# Nanobody substitutions against an alpha/beta fold hydrolase

The target is an alpha/beta fold hydrolase from Salinibacter altiplanensis.

Target sequence: MIDSVQARQKRLLQAVRTAPDSAAIVEQVRSMLKKQGLPEGPAQSQVEKVTSPWARFFVRYDPAPTLRQVDVPVLALYGSTDLQVPPEQNADPMREALRTCPSDDVTVRVMDGLNHLFQPAETGLPTQYAQIDTTMAPRALEAVSSWIQERTAAE

Starting nanobody, numbered sequentially: QVQLQESGGGLVQTGGSLRLSCKASGRYESIIDMAWSRQAPGKQREFVASIDLYGGRTYYSGSVKGRFTVSRDNAKETVYLQMNDLKPEDSAVYYCAALRLGIIGGDREYRLYWGRGTQVTVSS

Predicted starting complex, target first:
């Protein structure tokens, strides 16, 4: 069940990435959503969202060439339970892109047990954000502040 | 703390060869790969070659593929760059880099370390 939902999402995103023009992608996406059982109205609304110029740009954008040009200090933090920006899909490519950039001050840290908002959480489910009564974990705050202070200590 | 020291740079004629070395000290067992980059005056640093220290897999930029060979000697904690068929365009400061994986309170931290560089000058 979870795998088939994820597989359908991947096919949808791939269709958005590879379609030769907007008209082709609109019809292909509409057909895919109707086969998944969406009624005509909700299917059309979803088509408009995922085929917008912004959505297509976002899905097709490859940040690696830009990251390889970065020449300032970089700190990249990820939460290990983050389901919105999972570290397995995001921290590894970030490290690879920054490995070849001109910056000589690069740190990538995957913070254990923290979700997308850097709250302590065993699951990263977004529906739980408001139910967790802590804000950003102190050690995430300390990692950021110490990193900044070490580079601005001249004041 | 990882320290990297490059050696083997110098002046060579077009068509010649040089072998660069990069000795790593401190925490070598936690270094997962090492790489060479170079920077010519007025240009940005560019990737040259890299090697996975465990798997031995190598990667090269298009401008050096077929002429340069990266290799490792884990017992000596050293990575080499064999540069053959050198061209004036290869003149640059060559830097060694190491990517280290550390565990800090359960967190995984990847940190990039750079050497001070060694000058390679290819005369025409």
């Amino acid at each position: 069940m979870i795998d088939s939902v994820q597989a359908r999402q991947k096919r949808l995103l791939q269709a958005v990435r590879t379609a030769p023009d907007s008209a082709a992608i609109v019809e292909q996406v509409r057909s895919m959503l109707k086969k998944q059982g969406l009624p005509e109205g909700p299917a059309q609304s979803q088509v408009e969202k995922v085929t917008s110029p912004w959505a297509r740009f976002f899905v097709r954008y490859d940040p690696a060439p830009t990251l390889r040009q970065v020449d300032v200090p970089v700190l990249a933090l990820y939460g290990s339970t983050d389901l919105q920006v999972p570290p397995e899909q995001n921290a590894d490519p970030m490290r690879e892109a920054l490995r070849t950039c001109p910056s000589d001050d690069v740190t990538v840290r995957v913070m254990d047990g923290l979700n997308h908002l850097f709250q302590p959480a065993e699951t990263g489910l977004p529906t739980q954000y408001a139910q967790i009564d802590t804000t950003m974990a102190p050690r995430a705050l300390e990692a950021v502040s110490s990193w900044i202070q070490e580079r601005t200590a001249a004041e | 703390q990882v320290q990297l020291q490059e050696s083997g740079g110098g002046l060579v004629q077009t068509g010649g060869s040089l072998r660069l070395s990069c000795k790593a000290s401190g925490r070598y067992e936690s270094i997962i790969d090492m790489a060479w980059s170079r920077q010519a005056p007025g240009k940005q640093r560019e990737f040259v070659a890299s090697i996975d220290l465990y798997g031995g897999r190598t990667y090269y930029s298009g401008s050096v593929k077929g002429r340069f060979t990266v290799s490792r000697d884990n017992a000596k904690e050293t990575v080499y760059l064999q540069m053959n068929d050198l061209k004036p365009e290869d003149s640059a400061v060559y830097y060694c880099a190491a990517l280290r994986l550390g565990i800090i309170g359960g967190d995984r931290e990847y940190r990039l370390y750079w050497g001070r560089g060694t000058q390679v000058t290819v005369s025409s």

Every structure and outcome here is computed, and none is measured.

## Round 1: Tyrosine in place of Arg108, glutamine in place of Tyr110

In the binder's CDR3, Arg108 and Tyr110 form backbone hydrogen bonds with target Val110 and Val108, respectively, and Tyr110 rests against target Arg95. What happens when both change?

Result: The variant ranks far lower than the starting design, which remains the baseline. It has no reliable predicted placement. Side chains may help support this backbone pairing, but neither substitution can be singled out.

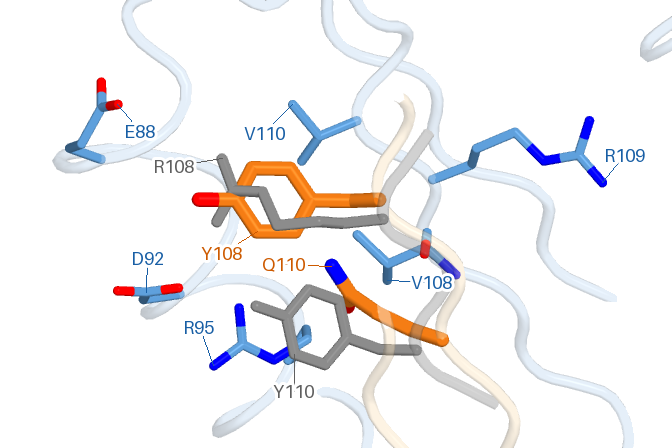
Tyr108 and Gln110, overlaid on the baseline pose near target Arg95, Val108 and Val110, with old side chains gray, new ones orange and target residues blue. These views use one predicted model apiece and draw its polar contacts as dashes; the discussion ignores those that don't recur across predictions.

## Round 2: Serine in place of Asp107, glycine in place of Tyr110

Binder Asp107 forms a salt bridge with target Arg139 and a hydrogen bond to the target's Asp112 backbone. How do smaller residues fare here and at binder Tyr110?

Result: They rank far worse, and the docking becomes uncertain. Losing the charge, the ring or both could be responsible.

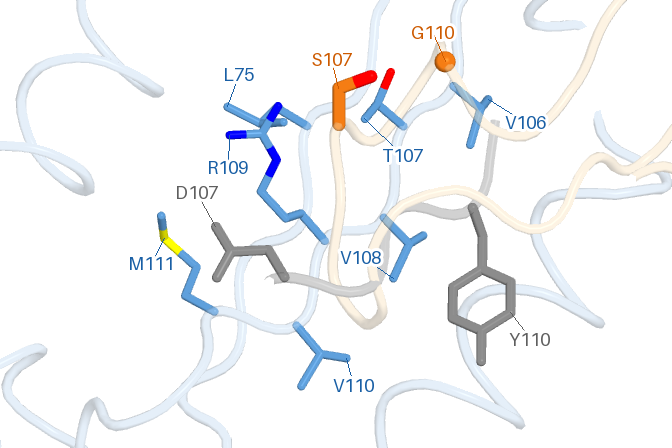
Ser107 and Gly110, overlaid on the baseline pose beside target Val106 to Met111.

## Round 3: Glutamate in place of Asp33, asparagine in place of Arg108

Binder Asp33, in CDR1, makes a salt bridge with target Arg99, while binder Arg108 lies against target Val110. What comes of lengthening the first and shortening the second?

Result: By the score, this pair is far inferior. No dependable complex emerges to show which change matters.

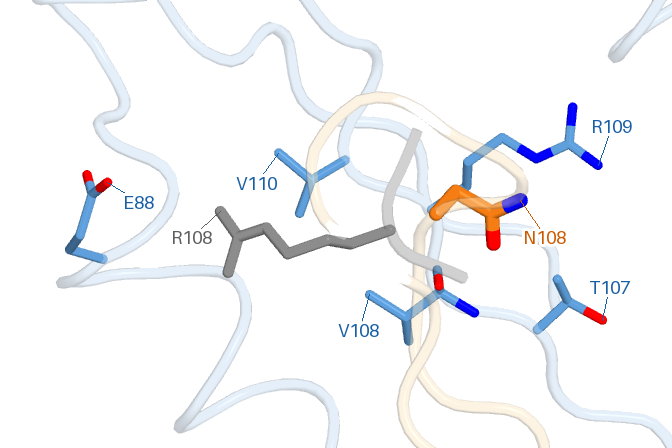
Asn108, overlaid on the baseline pose near target Glu88 and Val110.

## Round 4: Phenylalanine in place of Tyr110, tyrosine in place of Arg111

Binder Tyr110 touches target Arg95, and binder Arg111 sits near another positive charge, target Arg151. What is the effect of removing the hydroxyl and the binder's charge?

Result: The design ranks much lower, with its position unresolved. Any relief from charge repulsion is apparently insufficient.

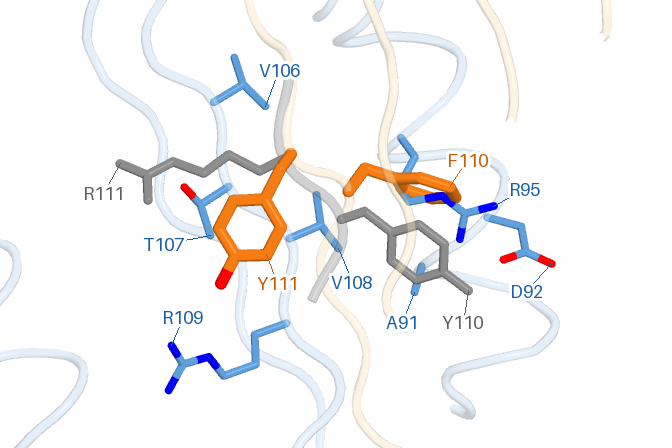
Phe110 and Tyr111, overlaid on the baseline pose near target Arg95 and Val108.

## Round 5: Glutamine in place of Glu109

Binder Glu109, in CDR3, touches target Thr107 and forms a salt bridge with target Arg109. How does a neutral side chain compare?

Result: Glutamine ranks far worse and leaves the pose in doubt. Since it has nearly the same shape, the missing negative charge is the likely cause.

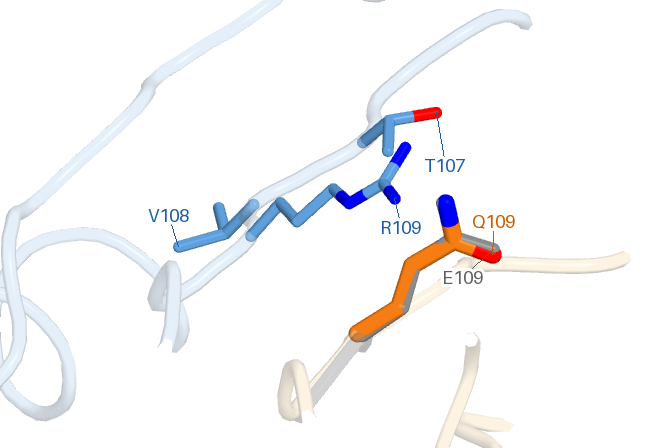
Gln109 with target Thr107, Val108 and Arg109.

## Round 6: Aspartate in place of Tyr110, threonine in place of Arg111

What if the binder has short polar residues where Tyr110 meets target Arg95 and Arg111 approaches target Arg151?

Result: The variant is far inferior by the score and lacks a trustworthy pose. Aspartate could attract an arginine, but may be a poor replacement for the ring's broad surface. Threonine's share is unknown.

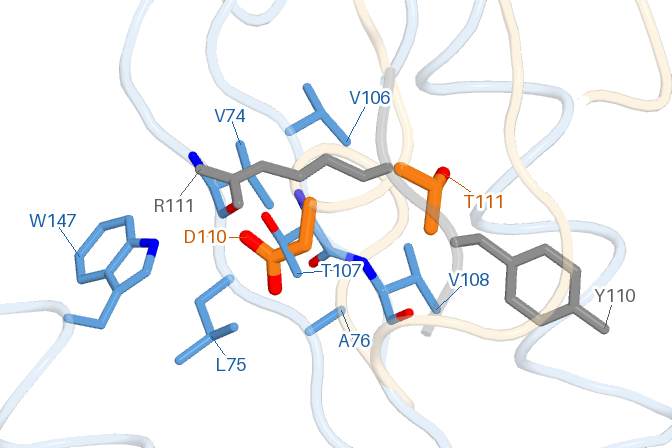
Asp110 and Thr111, overlaid on the baseline pose near target Val106, Val108 and Trp147.

## Round 7: Glutamate in place of Asp33, leucine in place of Ile104

Binder Asp33 pairs with target Arg99, and binder Ile104, in CDR3, only grazes target Arg109. How do two conservative substitutions fare?

Result: Together they rank far lower, again without a convincing placement. Glutamate's extra length might disturb the salt bridge, though leucine could also contribute.

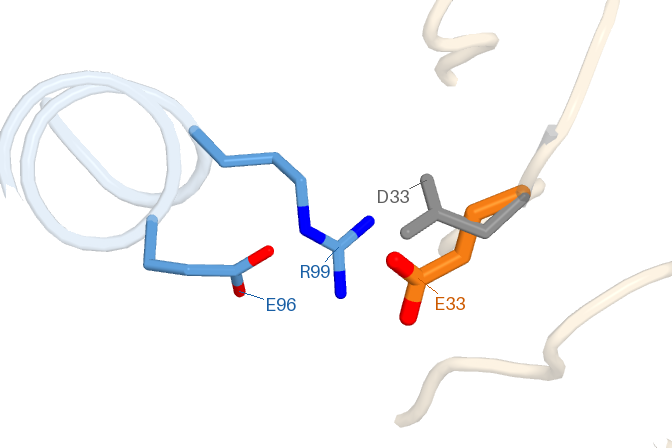
Glu33, overlaid on the baseline pose beside target Glu96 and Arg99.

## Round 8: Tyrosine in place of both Asp33 and Arg108

These binder residues contact target Arg99 and Val110, respectively. What does an aromatic ring at each site do?

Result: The design ranks far worse, and its docking is unreliable. Tyrosine cannot make Asp33's salt bridge, which is one possible reason.

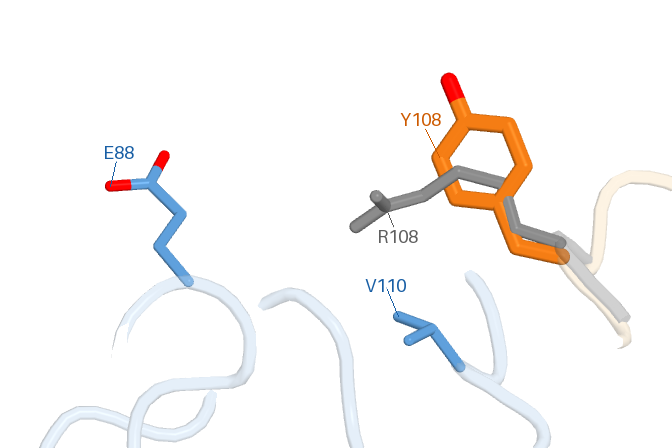
Tyr108 with target Glu88 and Val110.

## Round 9: Proline in place of Leu112

Binder Leu112, in CDR3, touches target Arg99 and Val106 and shares a backbone hydrogen bond with the latter. How does proline compare?

Result: It ranks lower, with no clear pose, so the starting design is still the baseline. Proline lacks a backbone NH and restricts the chain, either of which might matter in this sequence.

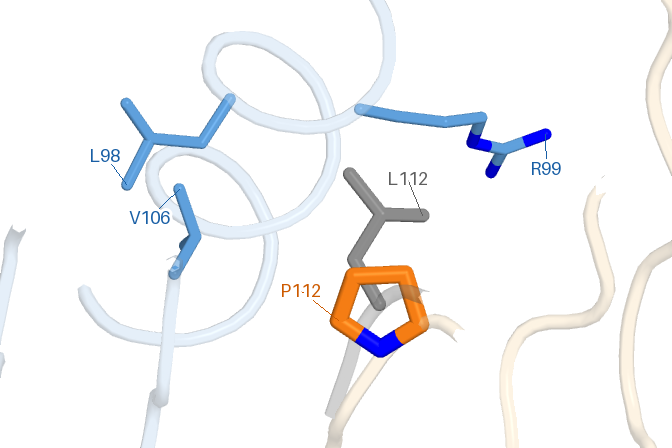
Pro112 with target Leu98, Arg99 and Val106.

## Round 10: Arginine in place of Tyr54, proline in place of Leu112

Binder Tyr54, in CDR2, has no consistent contact with the target. What happens when it changes along with binder Leu112, the partner of target Val106?

Result: The pair ranks far higher and becomes the baseline. Pro112 still touches target Val106, but loses the backbone bond and the Arg99 contact. Binder framework residues Gln44 and Trp114 gain hydrogen bonds to target Asp71 and the Asp104 backbone, respectively. The bond from binder Ser50 to target Arg99 disappears, as does the close approach of binder Arg111 to target Arg151.

Arg54 is the only difference from round 9, yet it has no consistent target contact either. The contacts do not explain how it helps.

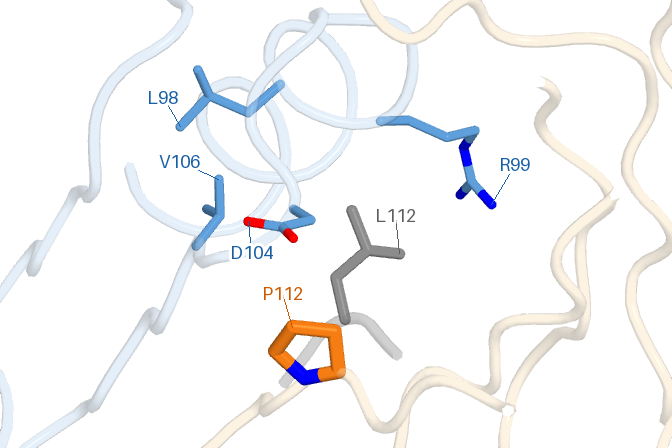
Pro112 with target Arg99, Asp104 and Val106.

## Round 11: Valine in place of Ser50

Binder Ser50, in CDR2, now only brushes target Arg99. What does a nonpolar side chain do here?

Result: Valine ranks better and joins Arg54 and Pro112 in the baseline. It nestles against target Arg99, while binder Tyr59 gains contact with target Thr100. With serine's hydrogen bond already gone, covering the arginine's hydrocarbon stem is probably more useful than keeping a hydroxyl.

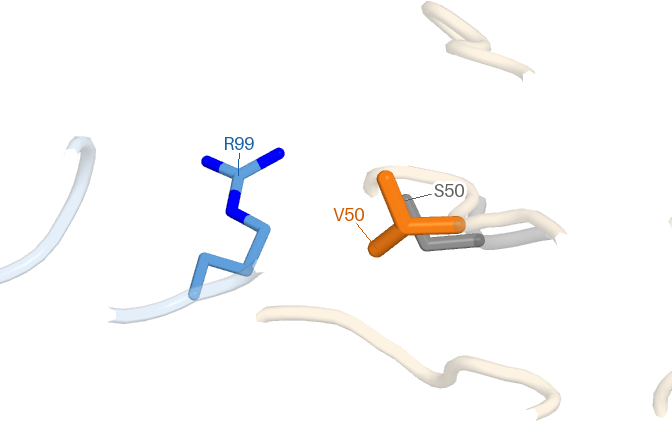
Val50 with target Arg99.

## Round 12: Leucine in place of Tyr110

Binder Tyr110 now rests against both Arg95 and Val108 of the target. How does an aliphatic side chain compare?

Result: Leucine is far inferior by the score. It keeps the Arg95 contact and the backbone bond, but no longer packs against Val108. The pose shifts, and binder Tyr59 leaves target Thr100. A flat ring probably spans this site better.

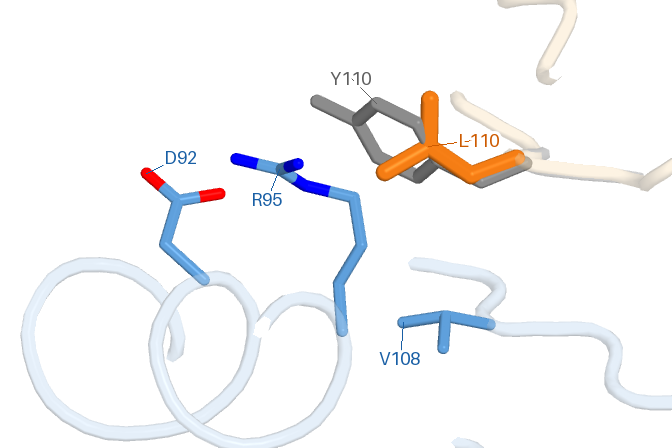
Leu110 with target Asp92, Arg95 and Val108.

## Round 13: Phenylalanine in place of Tyr110

What happens if binder Tyr110, lying against target Arg95 and Val108, loses only its hydroxyl?

Result: The ranking is about level, and the baseline keeps tyrosine. Phenylalanine preserves both contacts and the backbone bond, suggesting that the ring does the work. This casts suspicion on Tyr111 in round 4, although the background there differs.

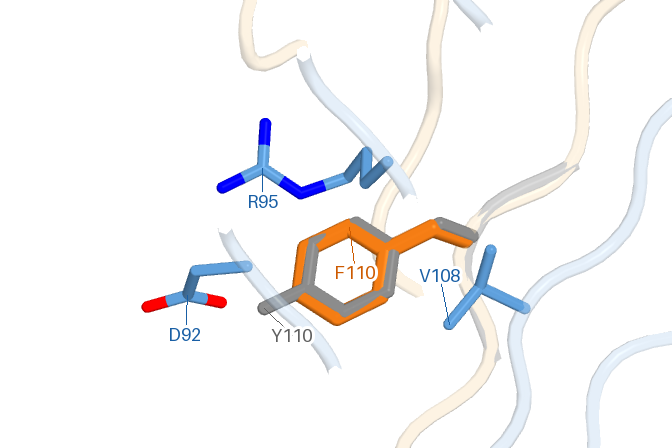
Phe110 with target Asp92, Arg95 and Val108.

## Round 14: Leucine in place of Pro112

Binder Pro112 touches target Val106. What does restoring the original residue do?

Result: The design ranks far lower, so proline stays. Leucine regains the backbone bond to target Val106 and the Arg99 contact. However, binder Arg45 loses a salt bridge with target Asp104, and binder Tyr59 loses target Thr100. Proline may favor these outlying contacts, but given round 9, its benefit appears to depend on the surrounding sequence.

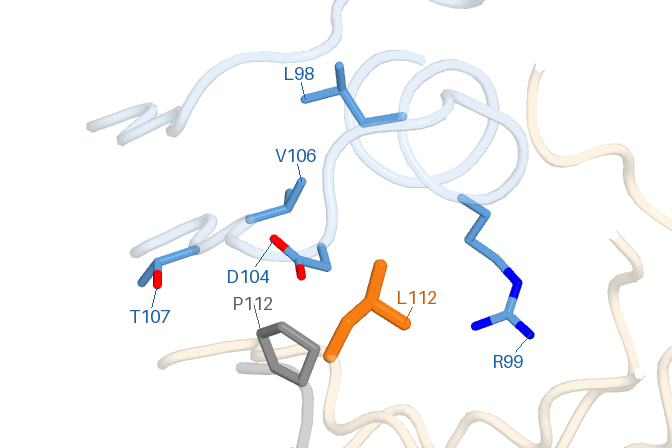
Leu112 with target Arg99, Asp104 and Val106.

## Round 15: Valine in place of Leu99, tryptophan in place of Tyr110

Binder CDR3 residues Leu99 and Tyr110 both lean on target Arg95. What follows from shrinking one and enlarging the other?

Result: This combination ranks far worse and cannot be placed with confidence. Valine may be too short or tryptophan too bulky.

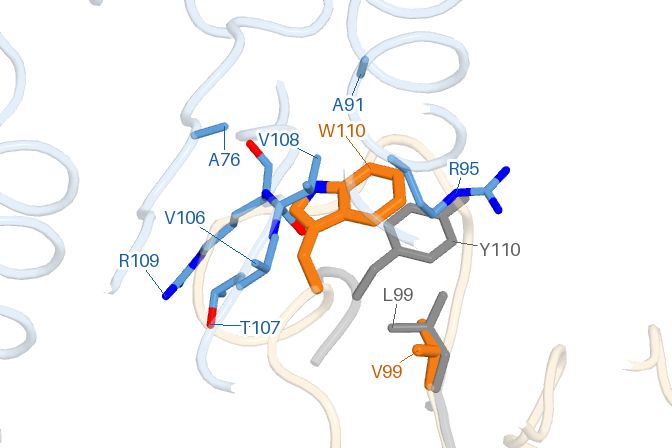
Val99 and Trp110, overlaid on the baseline pose near target Arg95 and Val108.

## Round 16: Glutamate in place of Arg108, leucine in place of Pro112

Binder Arg108 contacts target Val110, and binder Pro112 contacts target Val106. How does a charge reversal fare alongside leucine?

Result: The variant is far inferior by the score, with an uncertain pose. Leucine alone already ranks far lower in round 14, so glutamate's effect is unclear.

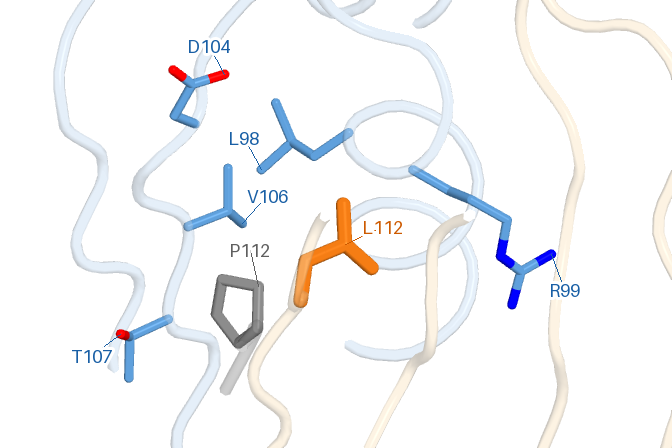
Leu112 with target Arg99, Asp104 and Val106.

## The best design

The round 11 design, carrying Val50, Arg54 and Pro112, ranks far higher than the start and has a confidently predicted interface.

Final sequence: QVQLQESGGGLVQTGGSLRLSCKASGRYESIIDMAWSRQAPGKQREFVAVIDLRGGRTYYSGSVKGRFTVSRDNAKETVYLQMNDLKPEDSAVYYCAALRLGIIGGDREYRPYWGRGTQVTVSS

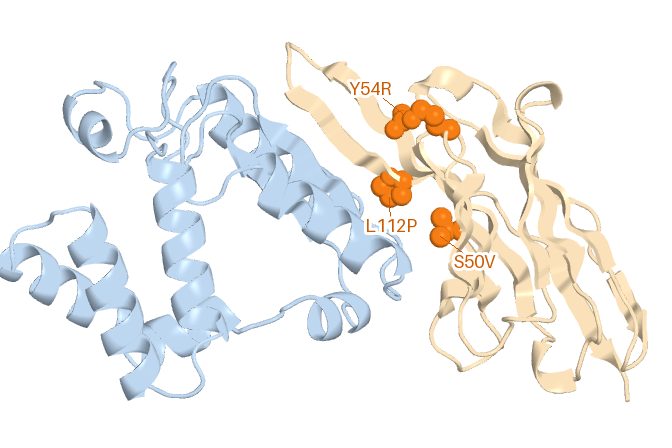
The final complex, with the target pale blue, the binder pale orange and the side chains that differ from the start as orange spheres.

## What does this target want from a binder?

The predictions favor a CDR3 that pairs backbone to backbone with target Val108 and Val110, through binder positions 110 and 108. They favor an acid at binder 109, facing target Arg109, and tyrosine or phenylalanine at binder 110, against target Arg95 and Val108. Nonpolar valine suits binder 50 beside target Arg99, and Pro112 is favored when Arg54 accompanies it.

Binder Asp33 and Asp107 supply further modelled salt bridges to target arginines, while binder Leu99 and Arg108 add packing. These seem worth keeping, though none is changed alone. The framework extends the interface, with binder Gln44, Arg45 and Phe47 meeting target Asp71, Asp104 and Thr100, respectively.

The predictions argue against neutralizing binder Glu109, putting leucine at binder 110, or restoring Leu112 in the final sequence, even though that recovers a hydrogen bond.